Q: An aspartate in a helix of the target, met by arginines and a tyrosine from a nanobody, is the most distinctive residue of this site. The target is the polynucleotide 3'-phosphatase ZDP of Hibiscus syriacus, possibly just one domain of it.

Target sequence: MSTKIVAEYAKSGRSSCKKCGNAITAQALRLGLVSRDARGFDMTKWHHLDCFAGKIDSVDGIKGFDTLKGVDQEALKNLADGSIKSTKQMRQN

Starting nanobody: DVQLQASGGGSVQAGGSLRLSCVASQNILNFLATGWYRQVPGSQRERVALIIRNFKLQAGSVEGRFTISRDNAKNSIYLQMNNLKPEDSAVYYCRATDDNIYWGQGTQVTVSS

Computed backbone of the complex, before any changes:
Amino acid sequence: MSTKIVAEYAKSGRSSCKKCGNAITAQALRLGLVSRDARGFDMTKWHHLDCFAGKIDSVDGIKGFDTLKGVDQEALKNLADGSIKSTKQMRQN
Amino acid sequence: DVQLQASGGGSVQAGGSLRLSCVASQNILNFLATGWYRQVPGSQRERVALIIRNFKLQAGSVEGRFTISRDNAKNSIYLQMNNLKPEDSAVYYCRATDDNIYWGQGTQVTVSS
């Protein structure tokens, strides 16, 4: 139903963001869209947090979400638009 | 046809403050994310601060010193930079994203000891 999404801190600086083309530095939060290529292997397209445009229905479907720092979990909840939706009061804090 | 106009850079001594502004040519609520990035020569642009919907996120290197904000009525985002250090010297860029990535022109920030 939903696209398979993984979230992790990059293990090395070797990957490139599929949106902007720039490197994703080691230890940066990266989001991967997982798809299956024509040979039947899983293929992950990595993105910076701020470059990710994939649809996230809920953070429950993000593999690795529970391992992230709290601030990064909150960022992903806001990308998912599935965080608590009490209108604009989230700005109020 | 999205335009971002950044301003507010300049020279200050360490410990000083600057406020950067970026005006968008369309309603900034139409963007998924807006933010500030910086670049020193020879390096990639690095994220400094970001607003995703209503959530604010800042880089650890500027924790407690920089504050991102926005004024929806003026289609503007801001970066308040306090307690500036020489390592904050860089060209600062505003950025907005929807299905595309839009950059403003850079504004130079120079912090001398």

How do they meet?

A: The structures and binding effects here are all computed, and experiments might show otherwise. Numbering is sequential along each chain, with no antibody scheme applied.

That aspartate is target D50. It forms salt bridges with binder R47 and R95 and a hydrogen bond with binder Y37. In CDR2, I52, R53 and F55 lie along the target helix that includes V71 to L79, while CDR3 reaches target K19 and C20. Each candidate is compared with the incumbent, the best design so far.

Q: Binder F55 rests against target V71, E74, A75 and N78. Is binding up, down or flat after F55->G?

A: Down, in the prediction, with no reliable pose. Glycine removes the whole side chain and loosens the backbone, and either effect could unsettle CDR2.

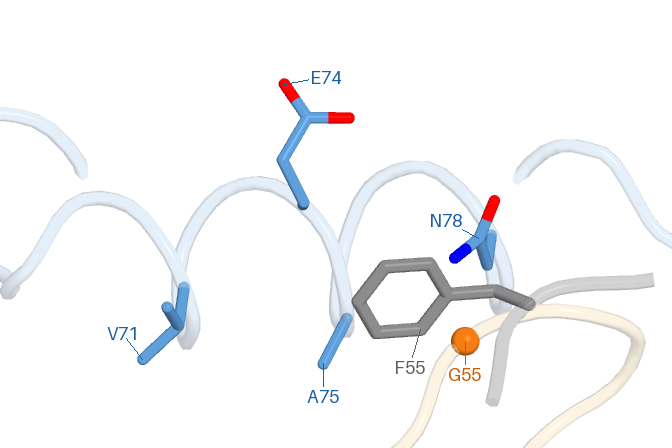
F55->G, with the old side chain in gray, the new residue in orange, and target V71, E74, A75 and N78 in blue. Here and below, any dashes link polar atoms that lie close in one sampled model; the description keeps to bonds found in a majority of the models.

Q: Does F55->L, at that same helix contact, help or hurt?

A: It is predicted to hurt, and the binder's placement becomes uncertain. Leucine is hydrophobic too, so that property alone seems insufficient here.

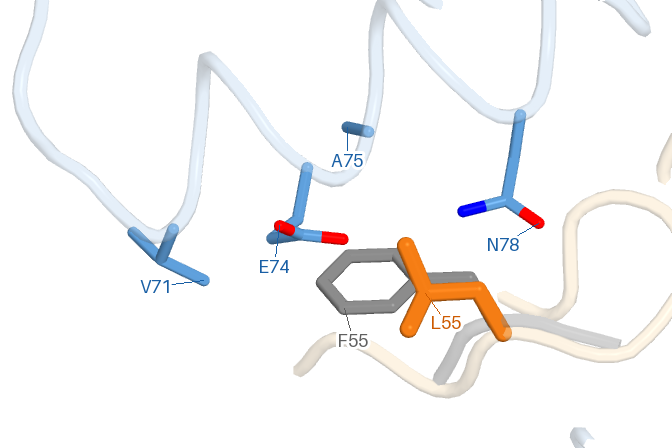
F55->L overlaid on the earlier pose, with target V71, E74, A75 and N78.

Q: L57 in CDR2 only grazes target L49 and V71. What is the predicted consequence of L57->P?

A: Decline. No dependable pose emerges. With so little contact to lose, proline's restriction of the backbone is a plausible cause.

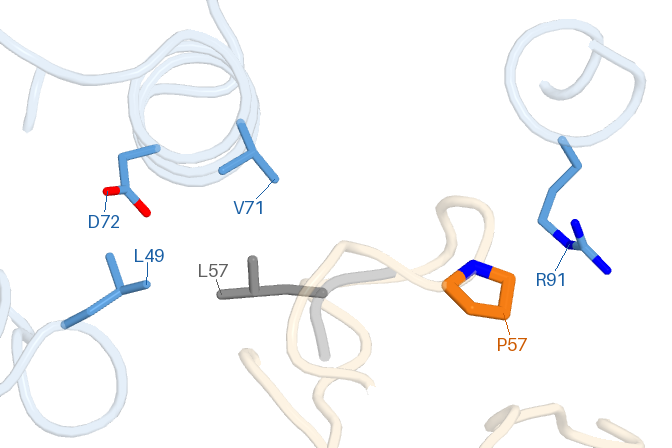
L57->P overlaid on the earlier pose, near target L49, V71 and D72.

Q: Binder R53 leans on target N78 and hydrogen-bonds to its backbone. Is the R53->Y candidate stronger or weaker than the incumbent?

A: Weaker, as modelled, with its position unresolved. Tyrosine probably cannot reproduce the flexible reach that lets arginine donate to a backbone carbonyl.

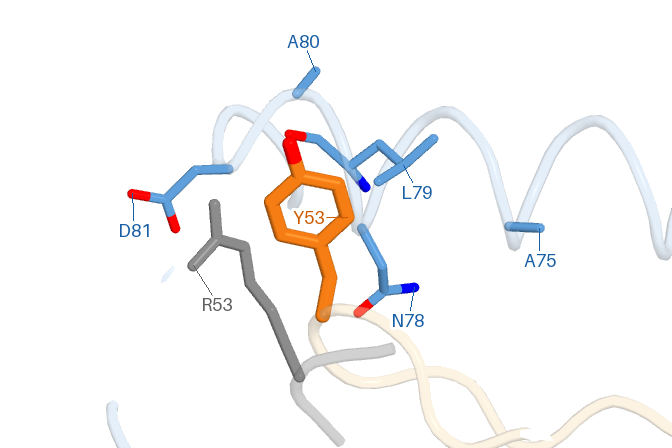
R53->Y overlaid on the earlier pose, near target N78, L79 and D81.

Q: Binder I52 nestles among target L49, N78 and L79. Tell me if I52->L compromises binding.

A: Yes, predicted binding is compromised, and no clear pose remains. Leucine has the same volume but branches farther from the backbone, which suggests that this largely hydrophobic patch is sensitive to shape.

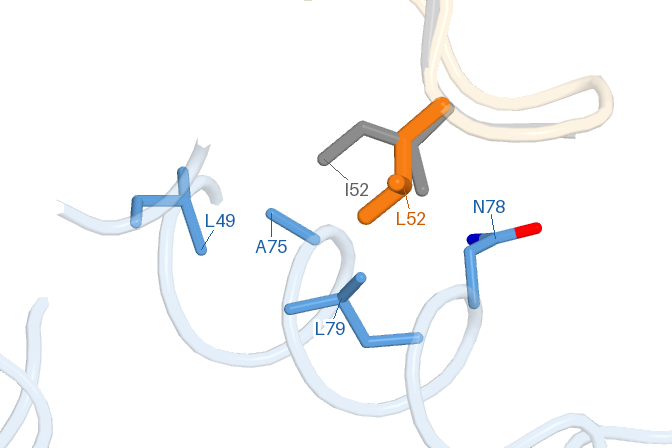
I52->L overlaid on the earlier pose, with target L49, A75, N78 and L79.

Q: Back at binder L57, on the fringe of target L49 and V71, can L57->F be regarded as beneficial?

A: No, it is computed to be detrimental. The rigid ring may fit poorly, though there is no trustworthy structure to show that.

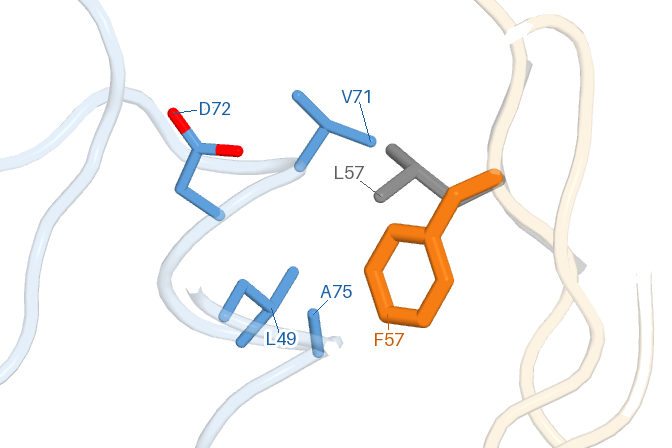
L57->F overlaid on the earlier pose, near target L49, V71 and A75.

Q: I52->K puts a charge where the binder touches target L49, N78 and L79. Up, down or flat?

A: Predicted binding is down, without a settled pose. Burying an amine against leucines would likely cost hydration and return little.

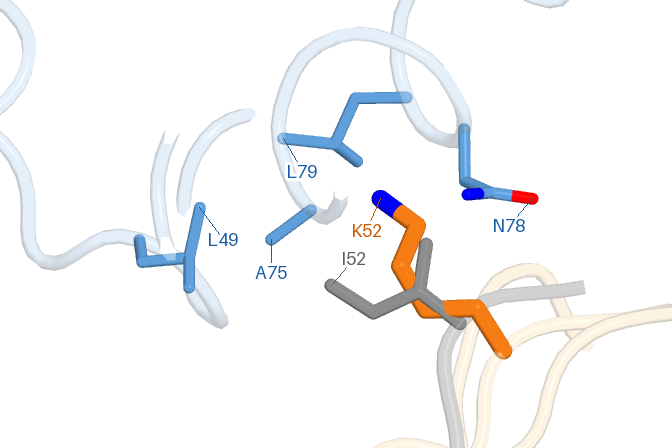
I52->K overlaid on the earlier pose, with target L49, N78 and L79.

Q: Binder L50, in CDR2, sits against target D50. Does L50->P help or hurt?

A: It hurts in the prediction, leaving the arrangement unclear. Proline lacks a backbone amide hydrogen and may distort the strand, besides giving up leucine's packing.

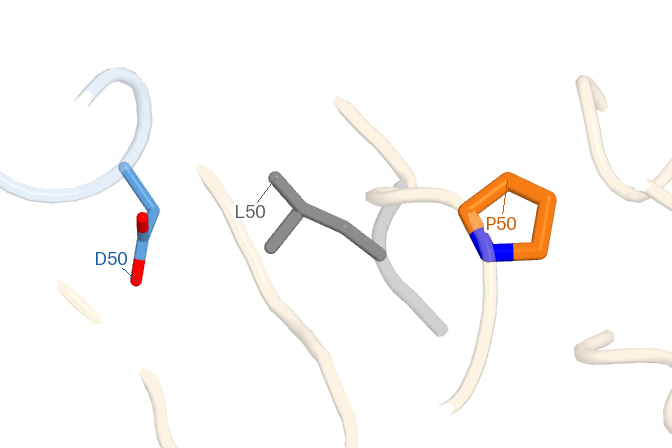
L50->P overlaid on the earlier pose, beside target D50.

Q: F55->W enlarges the binder ring lying on target V71, E74, A75 and N78. A verdict on the expected effect?

A: Decline. This candidate cannot be placed reliably either. The indole may be too bulky for that face of the helix.

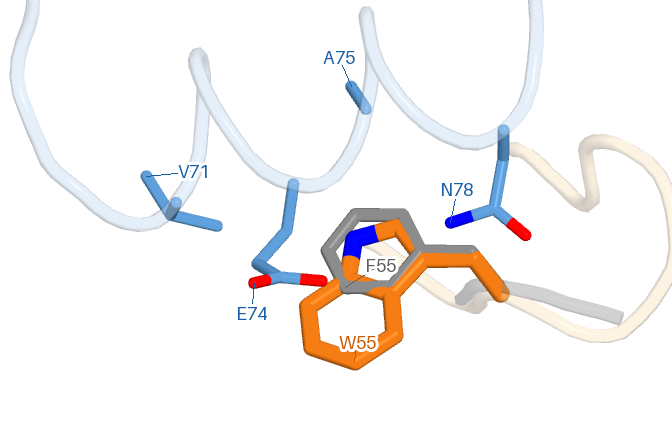
F55->W overlaid on the earlier pose, with target V71, E74, A75 and N78.

Q: I101 in CDR3 contacts target K19 and C20. Does I101->D make a stronger binder or a weaker one?

A: A weaker one is predicted, with no convincing pose. Although aspartate could in principle pair with the lysine, isoleucine's nonpolar contact seems to be worth more.

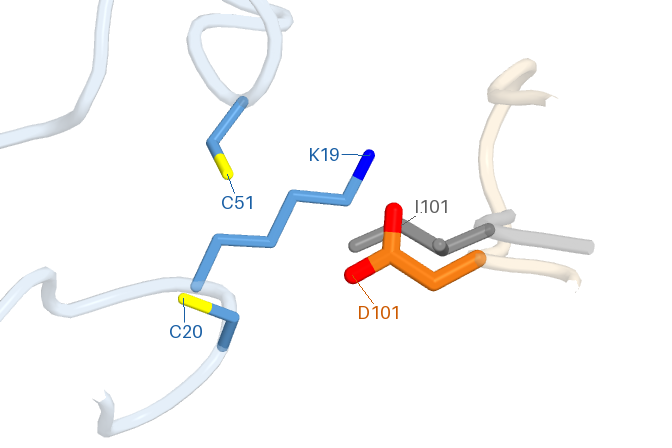
I101->D beside target K19, C20 and C51.

Q: Its CDR3 neighbour N100 just brushes target K19. Does N100->E compromise binding?

A: No, predicted binding is about the same, though the pose is doubtful and no salt bridge can be claimed. The starting design remains the incumbent. Since even this substitution leaves the pose uncertain, the starting fit may be fragile, so the explanations so far are tentative.

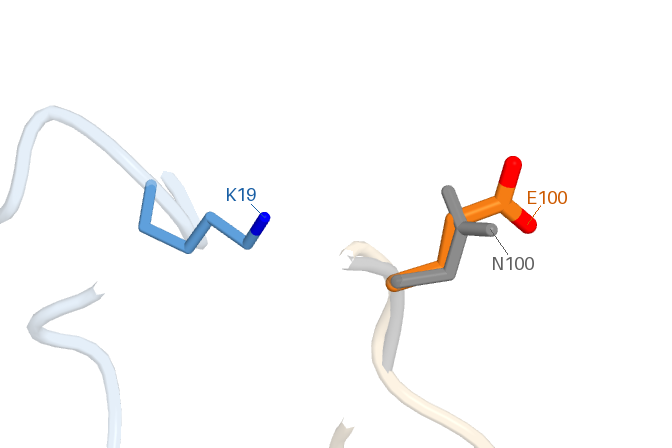
N100->E overlaid on the earlier pose, near target K19.

Q: A33 in CDR1 has no consistent contact with the target. Is A33->N beneficial for engagement?

A: Yes, the predicted benefit is large, and this candidate becomes the incumbent. Binder N33 presses against target D50 and hydrogen-bonds to its backbone. The pose shifts: binder T97 also gains a hydrogen bond to that backbone, while binder R53 loses its bond to the backbone of target N78. Asparagine's amide probably reaches a polar group that alanine cannot satisfy, anchoring the nanobody more firmly around the aspartate.

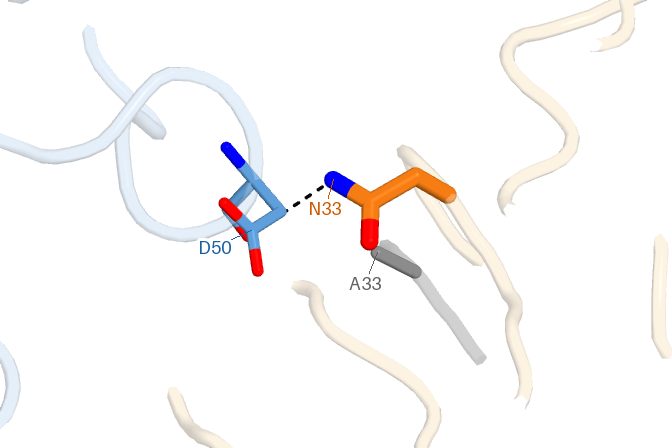
A33->N beside target D50.

Q: In this incumbent, N30 of CDR1 lies against target K88. Is binding up, down or flat with N30->D?

A: Flat, as computed, so N30 stays. Binder D30 only skims target T87, M90 and R91. Contacts with this end of the target appear to contribute little.

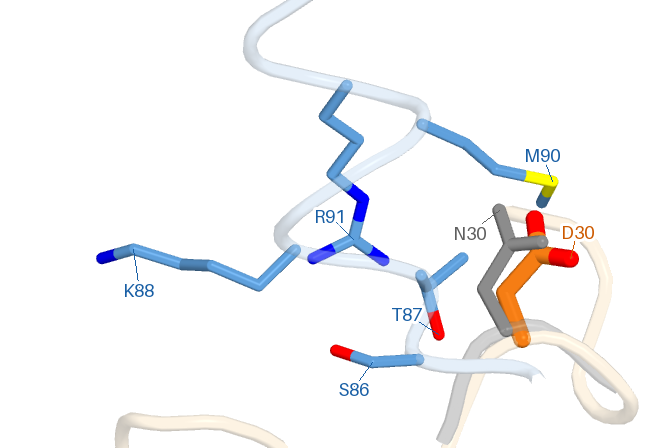
N30->D near target T87, K88, M90 and R91.

Q: Binder F55 still covers target V71, E74, A75 and N78. Does F55->A help or hurt?

A: It helps predicted binding, and joins N33 in the incumbent. Binder A55 still touches target E74, A75 and N78. The backbone of binder N54 gains a hydrogen bond to target N78, and binder L57 settles onto target A75.

A methyl group may let the loop sit closer than larger side chains allow, without glycine's floppiness. However, the glycine, leucine and tryptophan candidates all lack N33, so the comparison is imperfect, and alanine's advantage may depend on the shifted pose.

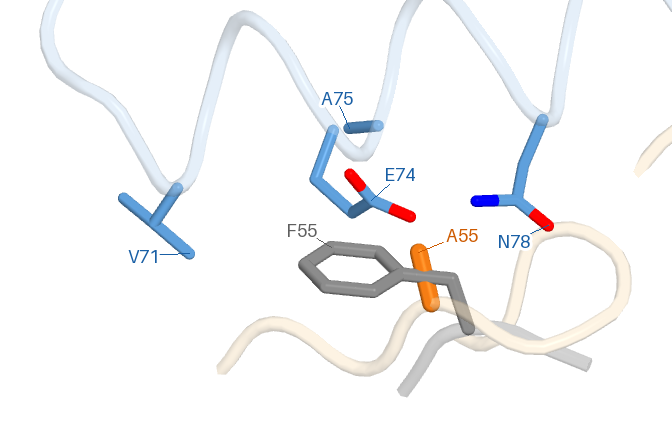
F55->A with target V71, E74, A75 and N78.

Q: L32 in CDR1 now rests on target A53. Describe the modelled consequence of L32->K.

A: Decline. Binder K32 hydrogen-bonds to the backbone of target A53, but binder T97 loses its bond to target D50. The new bond probably fails to repay the lost nonpolar packing and the cost of partly burying a charge.

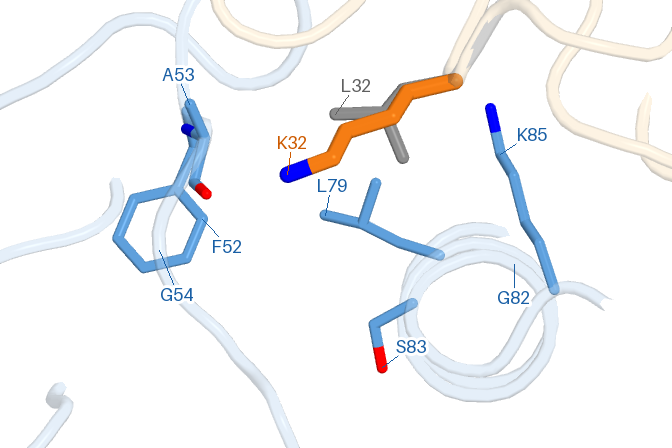
L32->K near target F52, A53, G54 and L79.

Q: Binder I52 remains among target L49, N78 and L79. Is the I52->Q candidate stronger or weaker than the incumbent?

A: Far weaker, by prediction, and it has no credible pose. A polar amide likely suits the leucines poorly. Together with the leucine and lysine results, this suggests that both isoleucine's shape and its hydrophobicity matter.

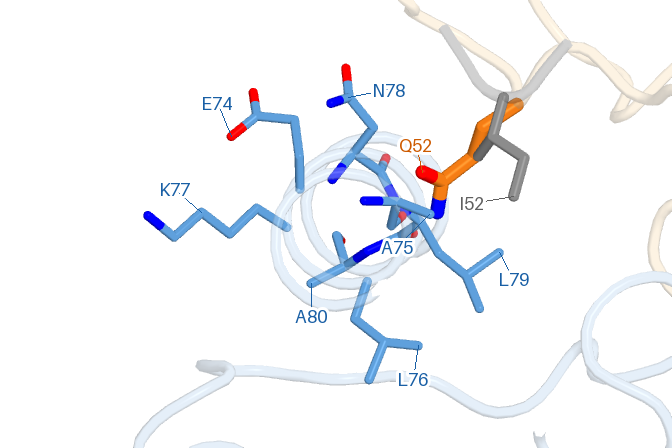
I52->Q overlaid on the earlier pose, near target A75, N78 and L79.

Q: D99 in CDR3 hydrogen-bonds through its backbone to target K19. Tell me whether D99->E compromises binding.

A: No, binding is expected to stay intact, at about the same level. Binder E99 makes the same backbone bond, which presumably explains why side-chain length matters little. The incumbent keeps D99.

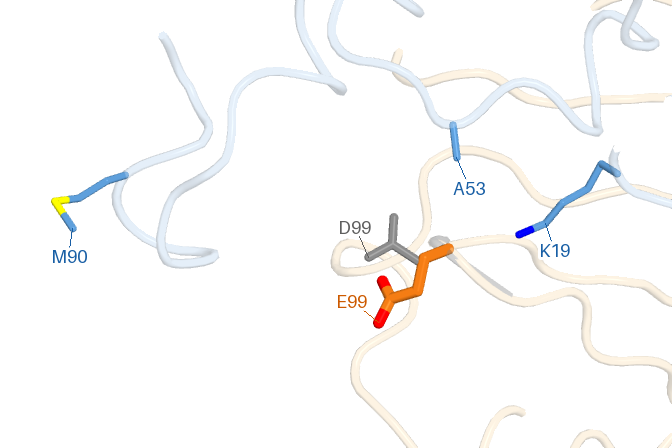
D99->E with target K19, A53 and M90.

Q: T97, also in CDR3, bonds to the backbone of target D50. Can T97->L be called beneficial?

A: No, it is inconsequential in the prediction, and T97 stays. Binder L97 trades the hydrogen bond for contact with target C51, and binder R95 loses its packing against target D50. The gain and losses may roughly cancel.

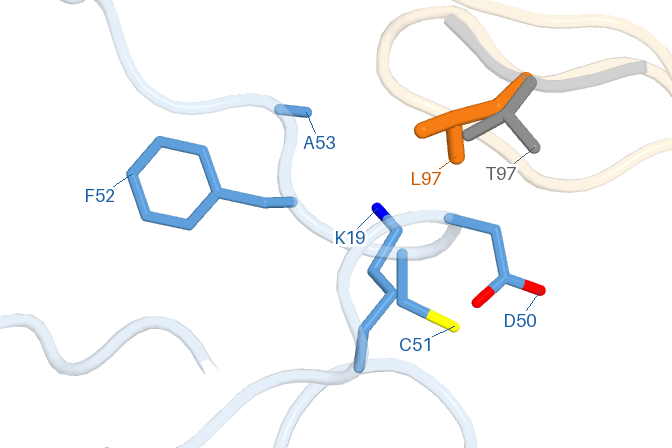
T97->L near target D50, C51 and F52.

Q: N54 in CDR2 uses its backbone to bond with target N78. Up, down or flat after N54->K?

A: Flat, as predicted, so the incumbent stands. Binder K54 keeps the backbone bond, while binder R53 loses the salt bridge it makes with target D81 in the incumbent. That bridge apparently adds little.

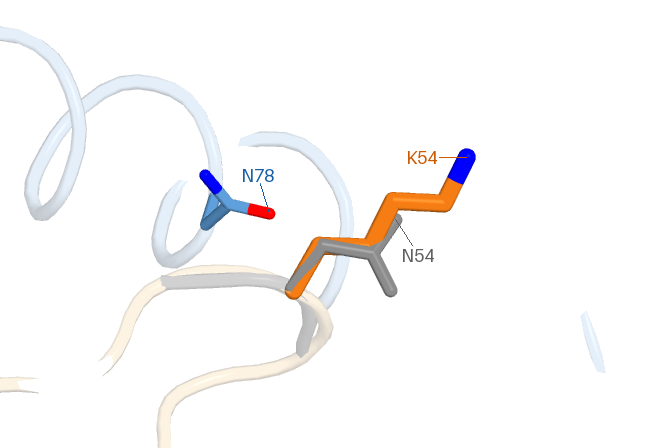
N54->K beside target N78.

Q: Which design is best overall?

A: The one carrying A33->N and F55->A. It is predicted to bind far better than the start, and its interface is modelled with confidence.

Final sequence: DVQLQASGGGSVQAGGSLRLSCVASQNILNFLNTGWYRQVPGSQRERVALIIRNAKLQAGSVEGRFTISRDNAKNSIYLQMNNLKPEDSAVYYCRATDDNIYWGQGTQVTVSS

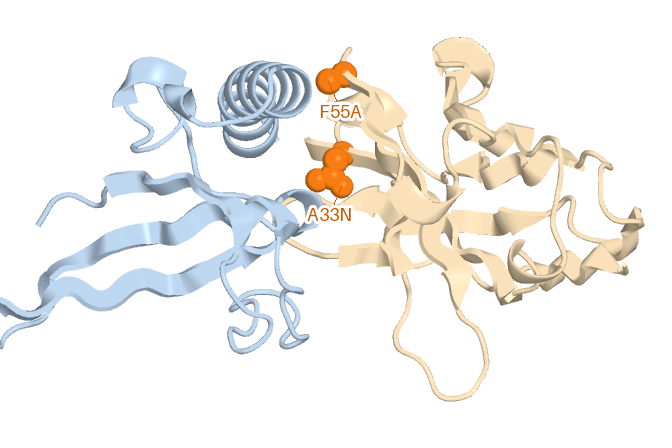
The whole final complex, with the target in pale blue, the binder in pale orange and the substituted side chains, N33 and A55, as orange spheres.

Q: What does this target want from a binder?

A: The predictions favor surrounding target D50 with partners for both its charge and its backbone. Binder R47 and R95 supply salt bridges, Y37 a hydrogen bond and L50 packing, while N33, R95 and T97 bond to the aspartate's backbone. The short amide at binder position 33 brings the largest gain, whereas position 97 also accepts leucine.

Along the target helix, they favor isoleucine at binder position 52, against target L49 and L79, and alanine at binder position 55, at least with N33 present. Arginine at 53 and leucine at 57 complete that side of the binder. Its L32 and I101 are best left nonpolar, against target A53 and K19 respectively.

They disfavor proline at binder positions 50 and 57, an aromatic ring at 53 or 57, lysine at 32, aspartate at 101 and every replacement tried at 52. Glycine, leucine and tryptophan at 55 all fare poorly in the starting design. The substitutions at 30, 54, 99 and 100, where contact is peripheral or runs through the binder's backbone, leave predicted binding about where it is.